The target is the virulence membrane protein PagC of Salmonella typhimurium.

Target sequence: DTNAFSVGYAQSKVQDFKNIRGVNVKYRYEDDSPVSFISSLSYLYGDRQASGSVEPEGIHYHDKFEVKYGSLMVGPAYRLSDNFSLYALAGVGTVKATFKEHSTQDGDSFSNKISSRKTGFAWGAGVQMNPLENIVVDVGYEGSNISSTKINGFNVGVGYRF

Starting nanobody, numbered sequentially along the chain: ELQLVESGGGLVQAGGSLTVSCAASGRTFGILYMAWSRQAPGKERELVAGITITGRALYADTVKGRFTISRDNAKNTLYLQMNSLKPEDTAMYYCAAADRFWSSNPEDYDYWGQGTQVTVSG

Predicted starting complex, target first:
Amino acid sequence: DTNAFSVGYAQSKVQDFKNIRGVNVKYRYEDDSPVSFISSLSYLYGDRQASGSVEPEGIHYHDKFEVKYGSLMVGPAYRLSDNFSLYALAGVGTVKATFKEHSTQDGDSFSNKISSRKTGFAWGAGVQMNPLENIVVDVGYEGSNISSTKINGFNVGVGYRF
Amino acid sequence: ELQLVESGGGLVQAGGSLTVSCAASGRTFGILYMAWSRQAPGKERELVAGITITGRALYADTVKGRFTISRDNAKNTLYLQMNSLKPEDTAMYYCAAADRFWSSNPEDYDYWGQGTQVTVSG
Repeated sequence: DTNAFSVGYAQSKVQDFKNIRGVNVKYRYEDDSPVSFISSLSYLYGDRQASGSVEPEGIHYHDKFEVKYGSLMVGPAYRLSDNFSLYALAGVGTVKATFKEHSTQDGDSFSNKISSRKTGFAWGAGVQMNPLENIVVDVGYEGSNISSTKINGFNVGVGYRF
Repeated sequence: ELQLVESGGGLVQAGGSLTVSCAASGRTFGILYMAWSRQAPGKERELVAGITITGRALYADTVKGRFTISRDNAKNTLYLQMNSLKPEDTAMYYCAAADRFWSSNPEDYDYWGQGTQVTVSG
């Protein structure tokens, strides 16, 4: 029996927002069967900021809109050779959107925050390569549709098989 | 794709009140800045009131004290309560939205509805 861990870079596009970036971690348990178990955990972040003045009102503002995405997925992996495997994943993704508002007007300041969290179905597919028996290279795709917002991206990771 | 649809316009006597609303659809997150604009015949479009997603509002001087902007984030709906209406308030009222800038300049708003007519007689 063997275990594999990988850690990598993840990047996804959030519909009507921008690319968000972060990390992906995968764990795989392999026995003598060509079919094995794989799991995936992702956390990605992105923000957009706006600053300016609203005239003639004299309001000076600095606002931040941030998106945090996390996912947990599991599924089968299939070993095609000593060096190559395919996998498919399904699970859940969650997105939290936060708007932070800071402004001043006539010496007074105003600050407020509002958040929304939504959860939905996530899926993925990819390849794991073993250029050497104990080395993992992972390239994956992850998609989700959370409350009609599409989030799609890739991850690339390296790891160790033992 | 974000779509904005106004409703609630009509004919009202001077001194009266009217509420117009704007339903937003096609986006799940983050309509950060919304606004009402108006355009009277022969005039340039002017921003009447704007509001952030947290409820901070601004108003043009011509409507301060008479108009109230509000939004219901759960229904994704923007409102403008117009009181003490005057004949000069007669205009086509447009709903607008922006993701990048909060502004009193209509040119900074990215999305626009088709408008609802408000006519004040008397």

All structures here are computed, and every change in binding reflects how a prediction model rates the interface, not a measurement.

The first candidate carries Thr54→Ala in the binder's CDR2, where threonine rests against target Phe99, Glu101, Asn112 and Ile114 and hydrogen-bonds to Glu101. It is predicted to bind better than the starting nanobody and becomes the working design. Alanine gives up that bond and the Ile114 contact, but its backbone now bonds to Asn112, and binder Arg27 reaches target Asp16. A smaller side chain probably lets the loop settle against the target's strands.

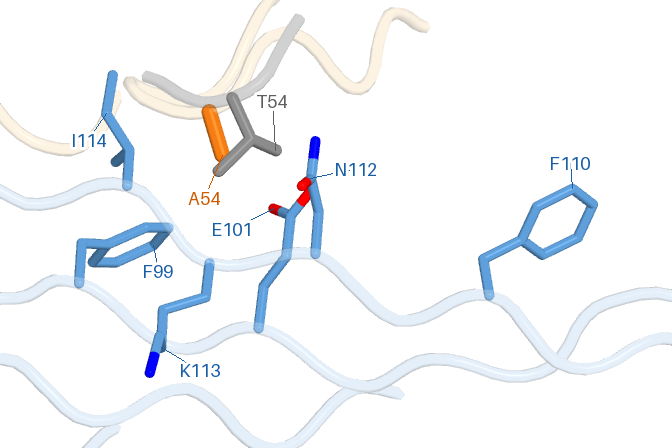
Thr54→Ala, with the old side chain gray, the new one orange and target residues, including Phe99, Glu101 and Asn112, blue. Each close-up shows one of several predicted models, with close polar atoms joined by dashes; a bond that most other predictions lack is treated as absent in the text.

Ala54→Phe puts a ring at the same position, where alanine touches target Phe99, Glu101 and Asn112. This candidate scores below the working design. Phenylalanine adds contacts with target Lys100 and Ile114, but the backbone bond to Asn112 disappears, as does binder Thr52's bond to Glu101. The bulk seems to cost more in hydrogen bonding than it returns in packing.

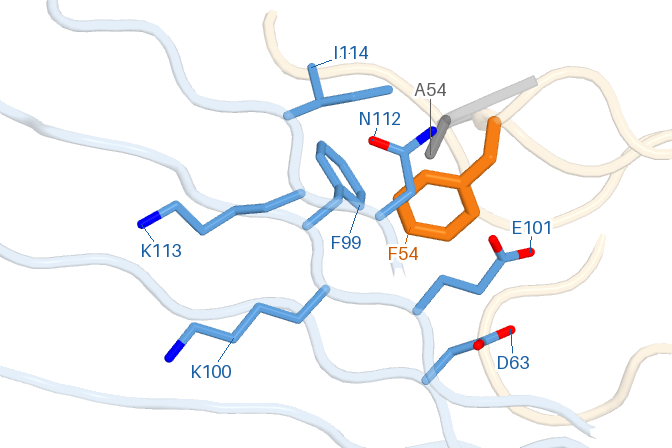
Ala54→Phe beside target Phe99, Lys100, Glu101, Asn112 and Ile114.

Arg56→Gln shortens and neutralizes a CDR2 residue that hydrogen-bonds to target Gln105 and lies against Phe110. Predicted binding is far worse, and the model cannot place the nanobody reliably. Arginine may be needed for its reach, which lets it serve an aromatic ring and a polar partner at once.

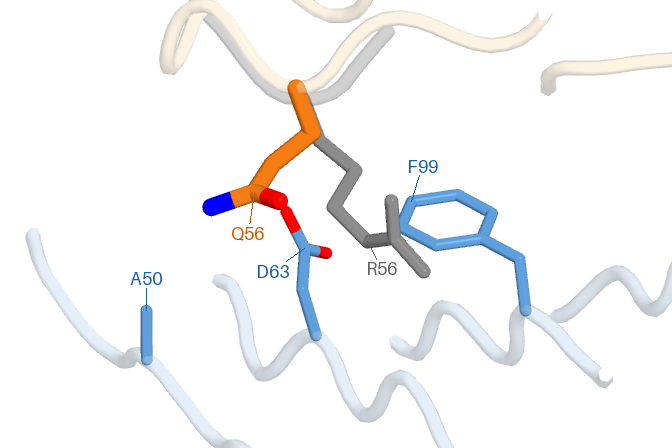
Arg56→Gln, with the old binder laid onto the new pose and target Ala50, Asp63 and Phe99 drawn.

In CDR1, Tyr33→Asn replaces a residue that hydrogen-bonds to target Asp63 and touches both it and Phe99. The candidate scores far below the working design, with no trustworthy binding arrangement. Asparagine can donate a hydrogen bond, but it lacks the ring and is probably too short to bridge these partners.

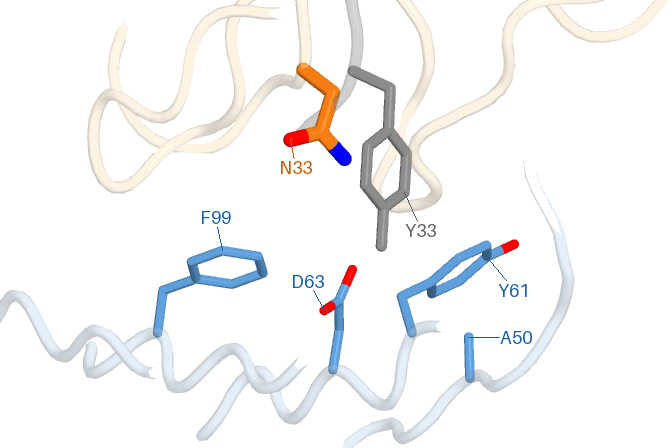
Tyr33→Asn near target Ala50, Tyr61, Asp63 and Phe99.

The next candidate combines Ala54→Gln and Tyr59→His in CDR2. The alanine sits against target Phe99, Glu101 and Asn112, while the tyrosine only grazes target Glu57. The pair is predicted to bind far worse, and its placement is uncertain. Crowding at position 54 would fit the phenylalanine result, but the two mutations cannot be separated.

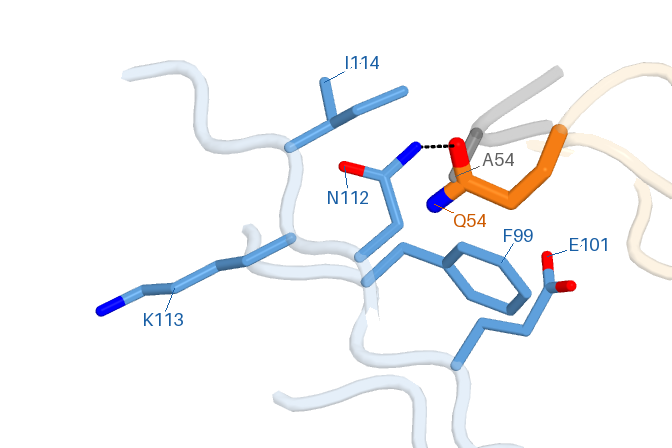
Ala54→Gln among target Phe99, Glu101, Asn112 and Ile114.

Ser103→Leu alters a CDR3 residue that just brushes target Val54. It scores far below the working design and yields no dependable complex. So faint a contact does not explain the loss, though the loop may need a small or polar residue here to hold its shape.

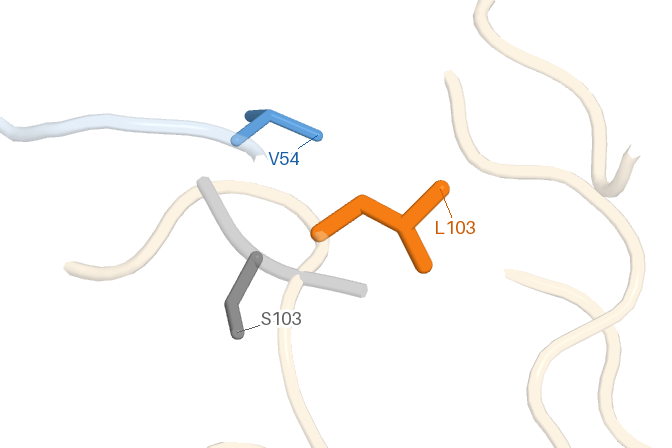
Ser103→Leu next to target Val54.

Ala54→Thr restores the original residue beside target Phe99, Glu101 and Asn112, and comes with Trp102→Phe in CDR3. The tryptophan lies against target Val54, Ile59 and Tyr61, with a backbone hydrogen bond to Tyr61. This combination is predicted to bind far worse. Phenylalanine keeps the backbone bond but loses Ile59, while threonine trades the Asn112 bond for one to Glu101. Threonine has already scored below alanine, and the smaller ring plausibly adds to the cost.

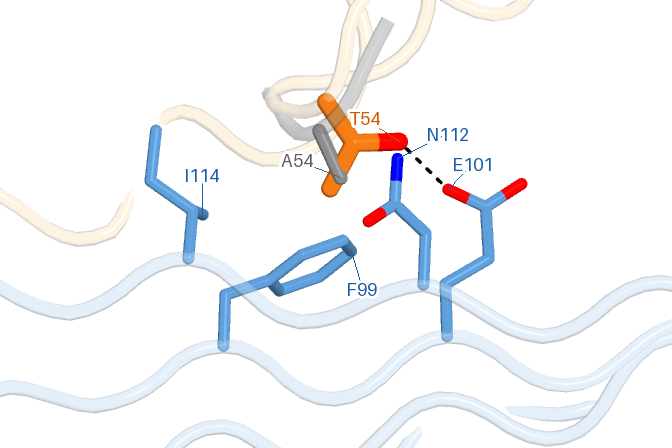
Ala54→Thr with target Phe99, Glu101, Asn112 and Ile114.

Phe29→Ile in CDR1 is paired with Tyr59→Arg in CDR2. The phenylalanine covers a largely hydrophobic patch of target Val14, Phe65, Val67, Val95, Ala97 and Thr149, whereas the tyrosine hardly meets target Glu57. The result falls far below the working design, and the model finds no convincing fit. Isoleucine may cover the patch poorly, although the arginine could also be responsible.

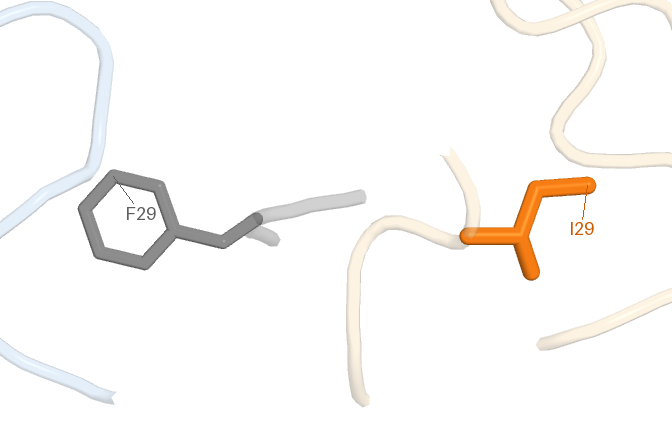
Phe29→Ile, with the old binder laid onto the new pose and no target residue near enough to draw.

Ser104→Trp enlarges a CDR3 residue that hydrogen-bonds to the backbone of target Glu55. Predicted binding is essentially unchanged, so the working design keeps serine. Tryptophan instead touches and bonds to target Glu57, while elsewhere some contacts form and others lapse. This part of the target apparently has room for a large ring, with gains and losses roughly cancelling.

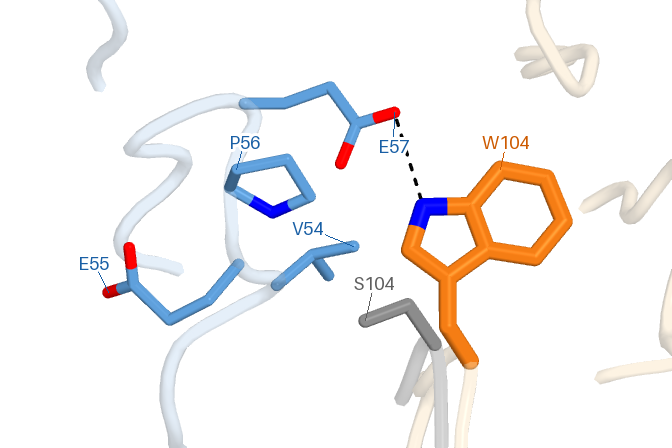
Ser104→Trp alongside target Val54, Glu55, Pro56 and Glu57.

Arg56→Gln and Trp102→Phe now appear together, replacing the CDR2 arginine that meets target Gln105 and Phe110 and the CDR3 tryptophan that meets target Val54, Ile59 and Tyr61. The candidate scores far below the working design, and its position on the target is unsettled. Arg56→Gln alone has the same outcome, so this says little about the smaller ring.

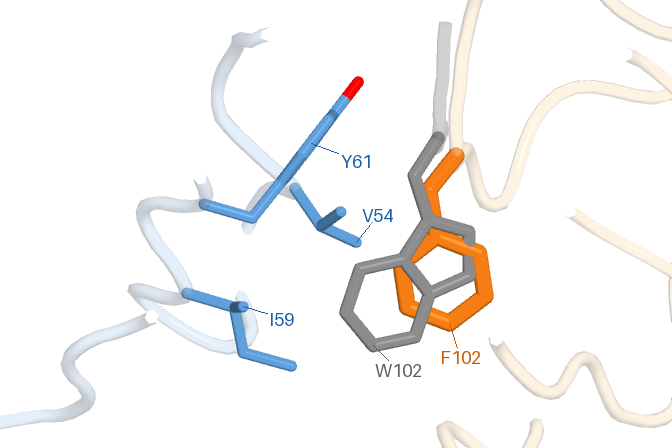
Trp102→Phe with target Val54, Ile59 and Tyr61.

Phe29→Gln changes only the CDR1 ring that covers the patch around target Val14, Phe65 and Val67. The candidate is predicted to bind worse. Glutamine finds a hydrogen bond to the backbone of target Ser147 but loses all of the ring's packing. That bond appears to be a poor exchange for buried hydrophobic surface.

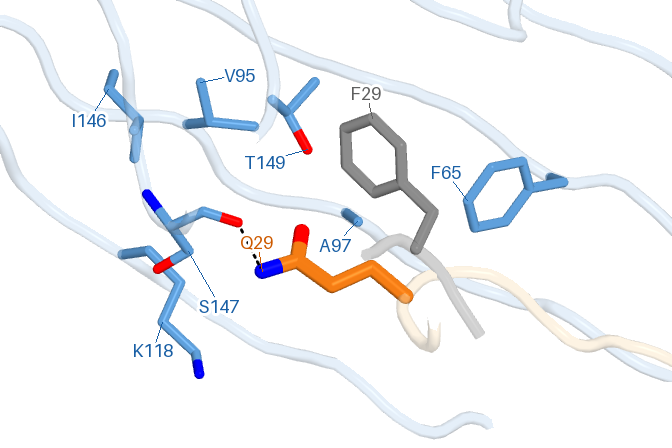
Phe29→Gln with target Phe65, Val95, Ala97, Ser147 and Thr149.

Tyr33→Phe removes the hydroxyl from the CDR1 tyrosine that bonds to target Asp63 and touches Phe99. It scores below the working design. The new ring makes no lasting target contact, binder Ala54 loses its bond to target Asn112, and binder Leu58 leaves target Val54. In this setting, the hydroxyl seems to hold the ring in place.

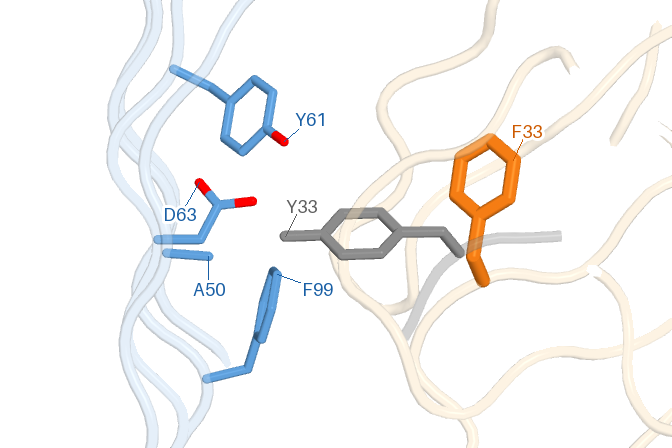
Tyr33→Phe near target Ala50, Tyr61, Asp63 and Phe99.

Ile53→Leu in CDR2 comes with Asp99→His in CDR3. The isoleucine rests on target Phe99, and the aspartate only skims target Arg48. This candidate is predicted to bind better, and both mutations join the working design. Leucine keeps target Phe99 and adds Ile114, histidine meets target Asp16, and binder Arg27 picks up target Gln15. Leucine's shape may suit the hydrophobic surface, and removing a negative charge may ease the approach to Asp16, but neither mutation can be credited alone.

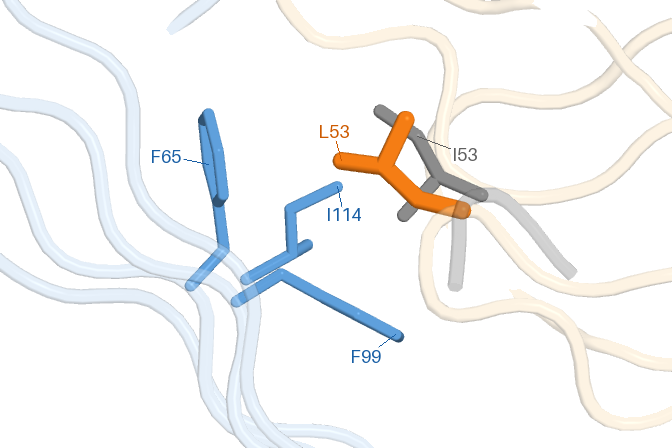
Ile53→Leu beside target Phe65, Phe99 and Ile114.

Phe29→Thr puts a small polar residue in place of the CDR1 ring, which now lies on target Val14, Phe65, Val67 and Thr149. Predicted binding is worse. Threonine touches only target Asp16, and although some contacts form elsewhere, binder Thr52 and Leu58 lose their packing against target Phe99 and Val54, respectively. As with glutamine, leaving the hydrophobic patch is the likely cost.

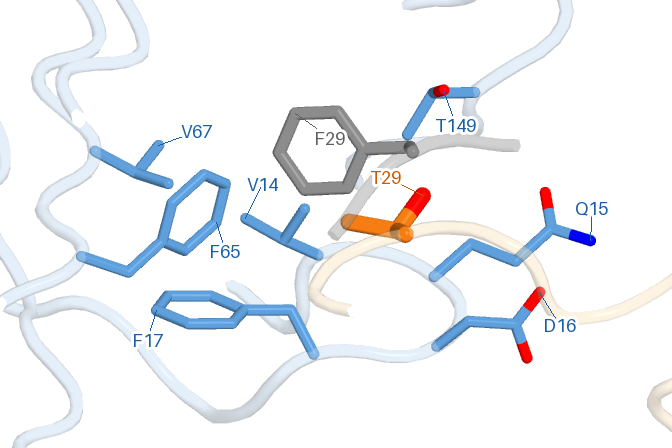
Phe29→Thr with target Val14, Asp16, Phe65, Val67 and Thr149.

Tyr33→Phe is tried on the current working design, in which the CDR1 tyrosine has no consistent target contact. It scores slightly above that design and is kept. Phenylalanine has no consistent contact either, but binder Trp102 gains a hydrogen bond to target Asp63. The same mutation scored lower when the hydroxyl was bonded to Asp63. With that bond already gone, removing the hydroxyl probably costs little and may leave Asp63 more open to the tryptophan.

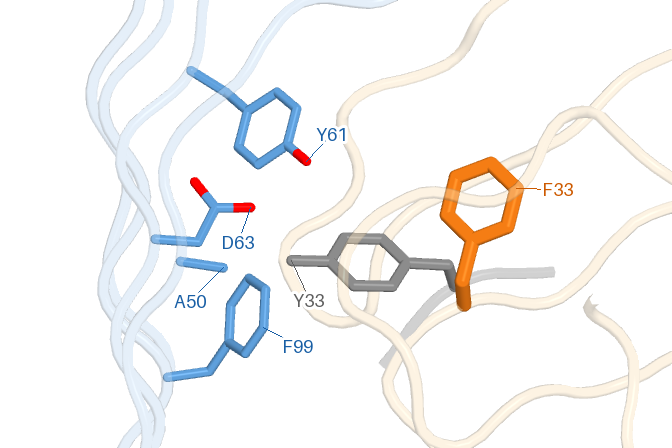
Tyr33→Phe with target Ala50, Tyr61, Asp63 and Phe99 around it.

The best design overall carries Tyr33→Phe, Ile53→Leu, Thr54→Ala and Asp99→His. It is predicted to bind far better than the starting nanobody, with moderate confidence in the modelled interface.

Final sequence: ELQLVESGGGLVQAGGSLTVSCAASGRTFGILFMAWSRQAPGKERELVAGITLAGRALYADTVKGRFTISRDNAKNTLYLQMNSLKPEDTAMYYCAAAHRFWSSNPEDYDYWGQGTQVTVSG

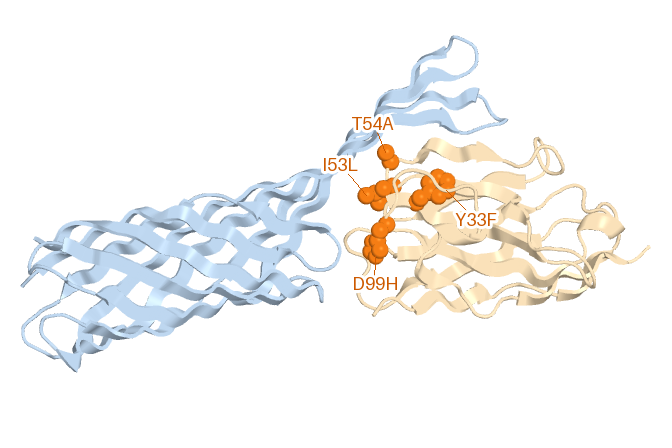
The whole final complex, with the target pale blue, the binder pale orange and the side chains that differ from the start as orange spheres.

The predictions favor a binder that lays aromatic rings across PagC's strands. Binder Phe29 covers the patch around target Val14, Phe65 and Val67, and Trp102 lies on target Val54, Ile59 and Tyr61, though it is never mutated alone. Binder Phe101, which no candidate alters, spreads over target residues including Arg48, Asp63, Phe65 and Phe99 in the final model. In CDR2, the favored pattern is a hydrophobic residue at 53 against target Phe99, a small alanine at 54 whose backbone can reach target Asn112, and a long arginine at 56 for target Gln105 and Phe110. Histidine at binder position 99, beside target Asp16, is favored in combination with Leu53. Position 33 does best with a ring, and its hydroxyl seems useful only when it has a partner.

The predictions argue against polar replacements for binder Phe29, bulk at 54, glutamine at 56, asparagine at 33 and leucine at 103. Changes to binder Tyr59 score poorly but only appear in pairs, so its role is unresolved, while position 104 accepts tryptophan with no predicted gain.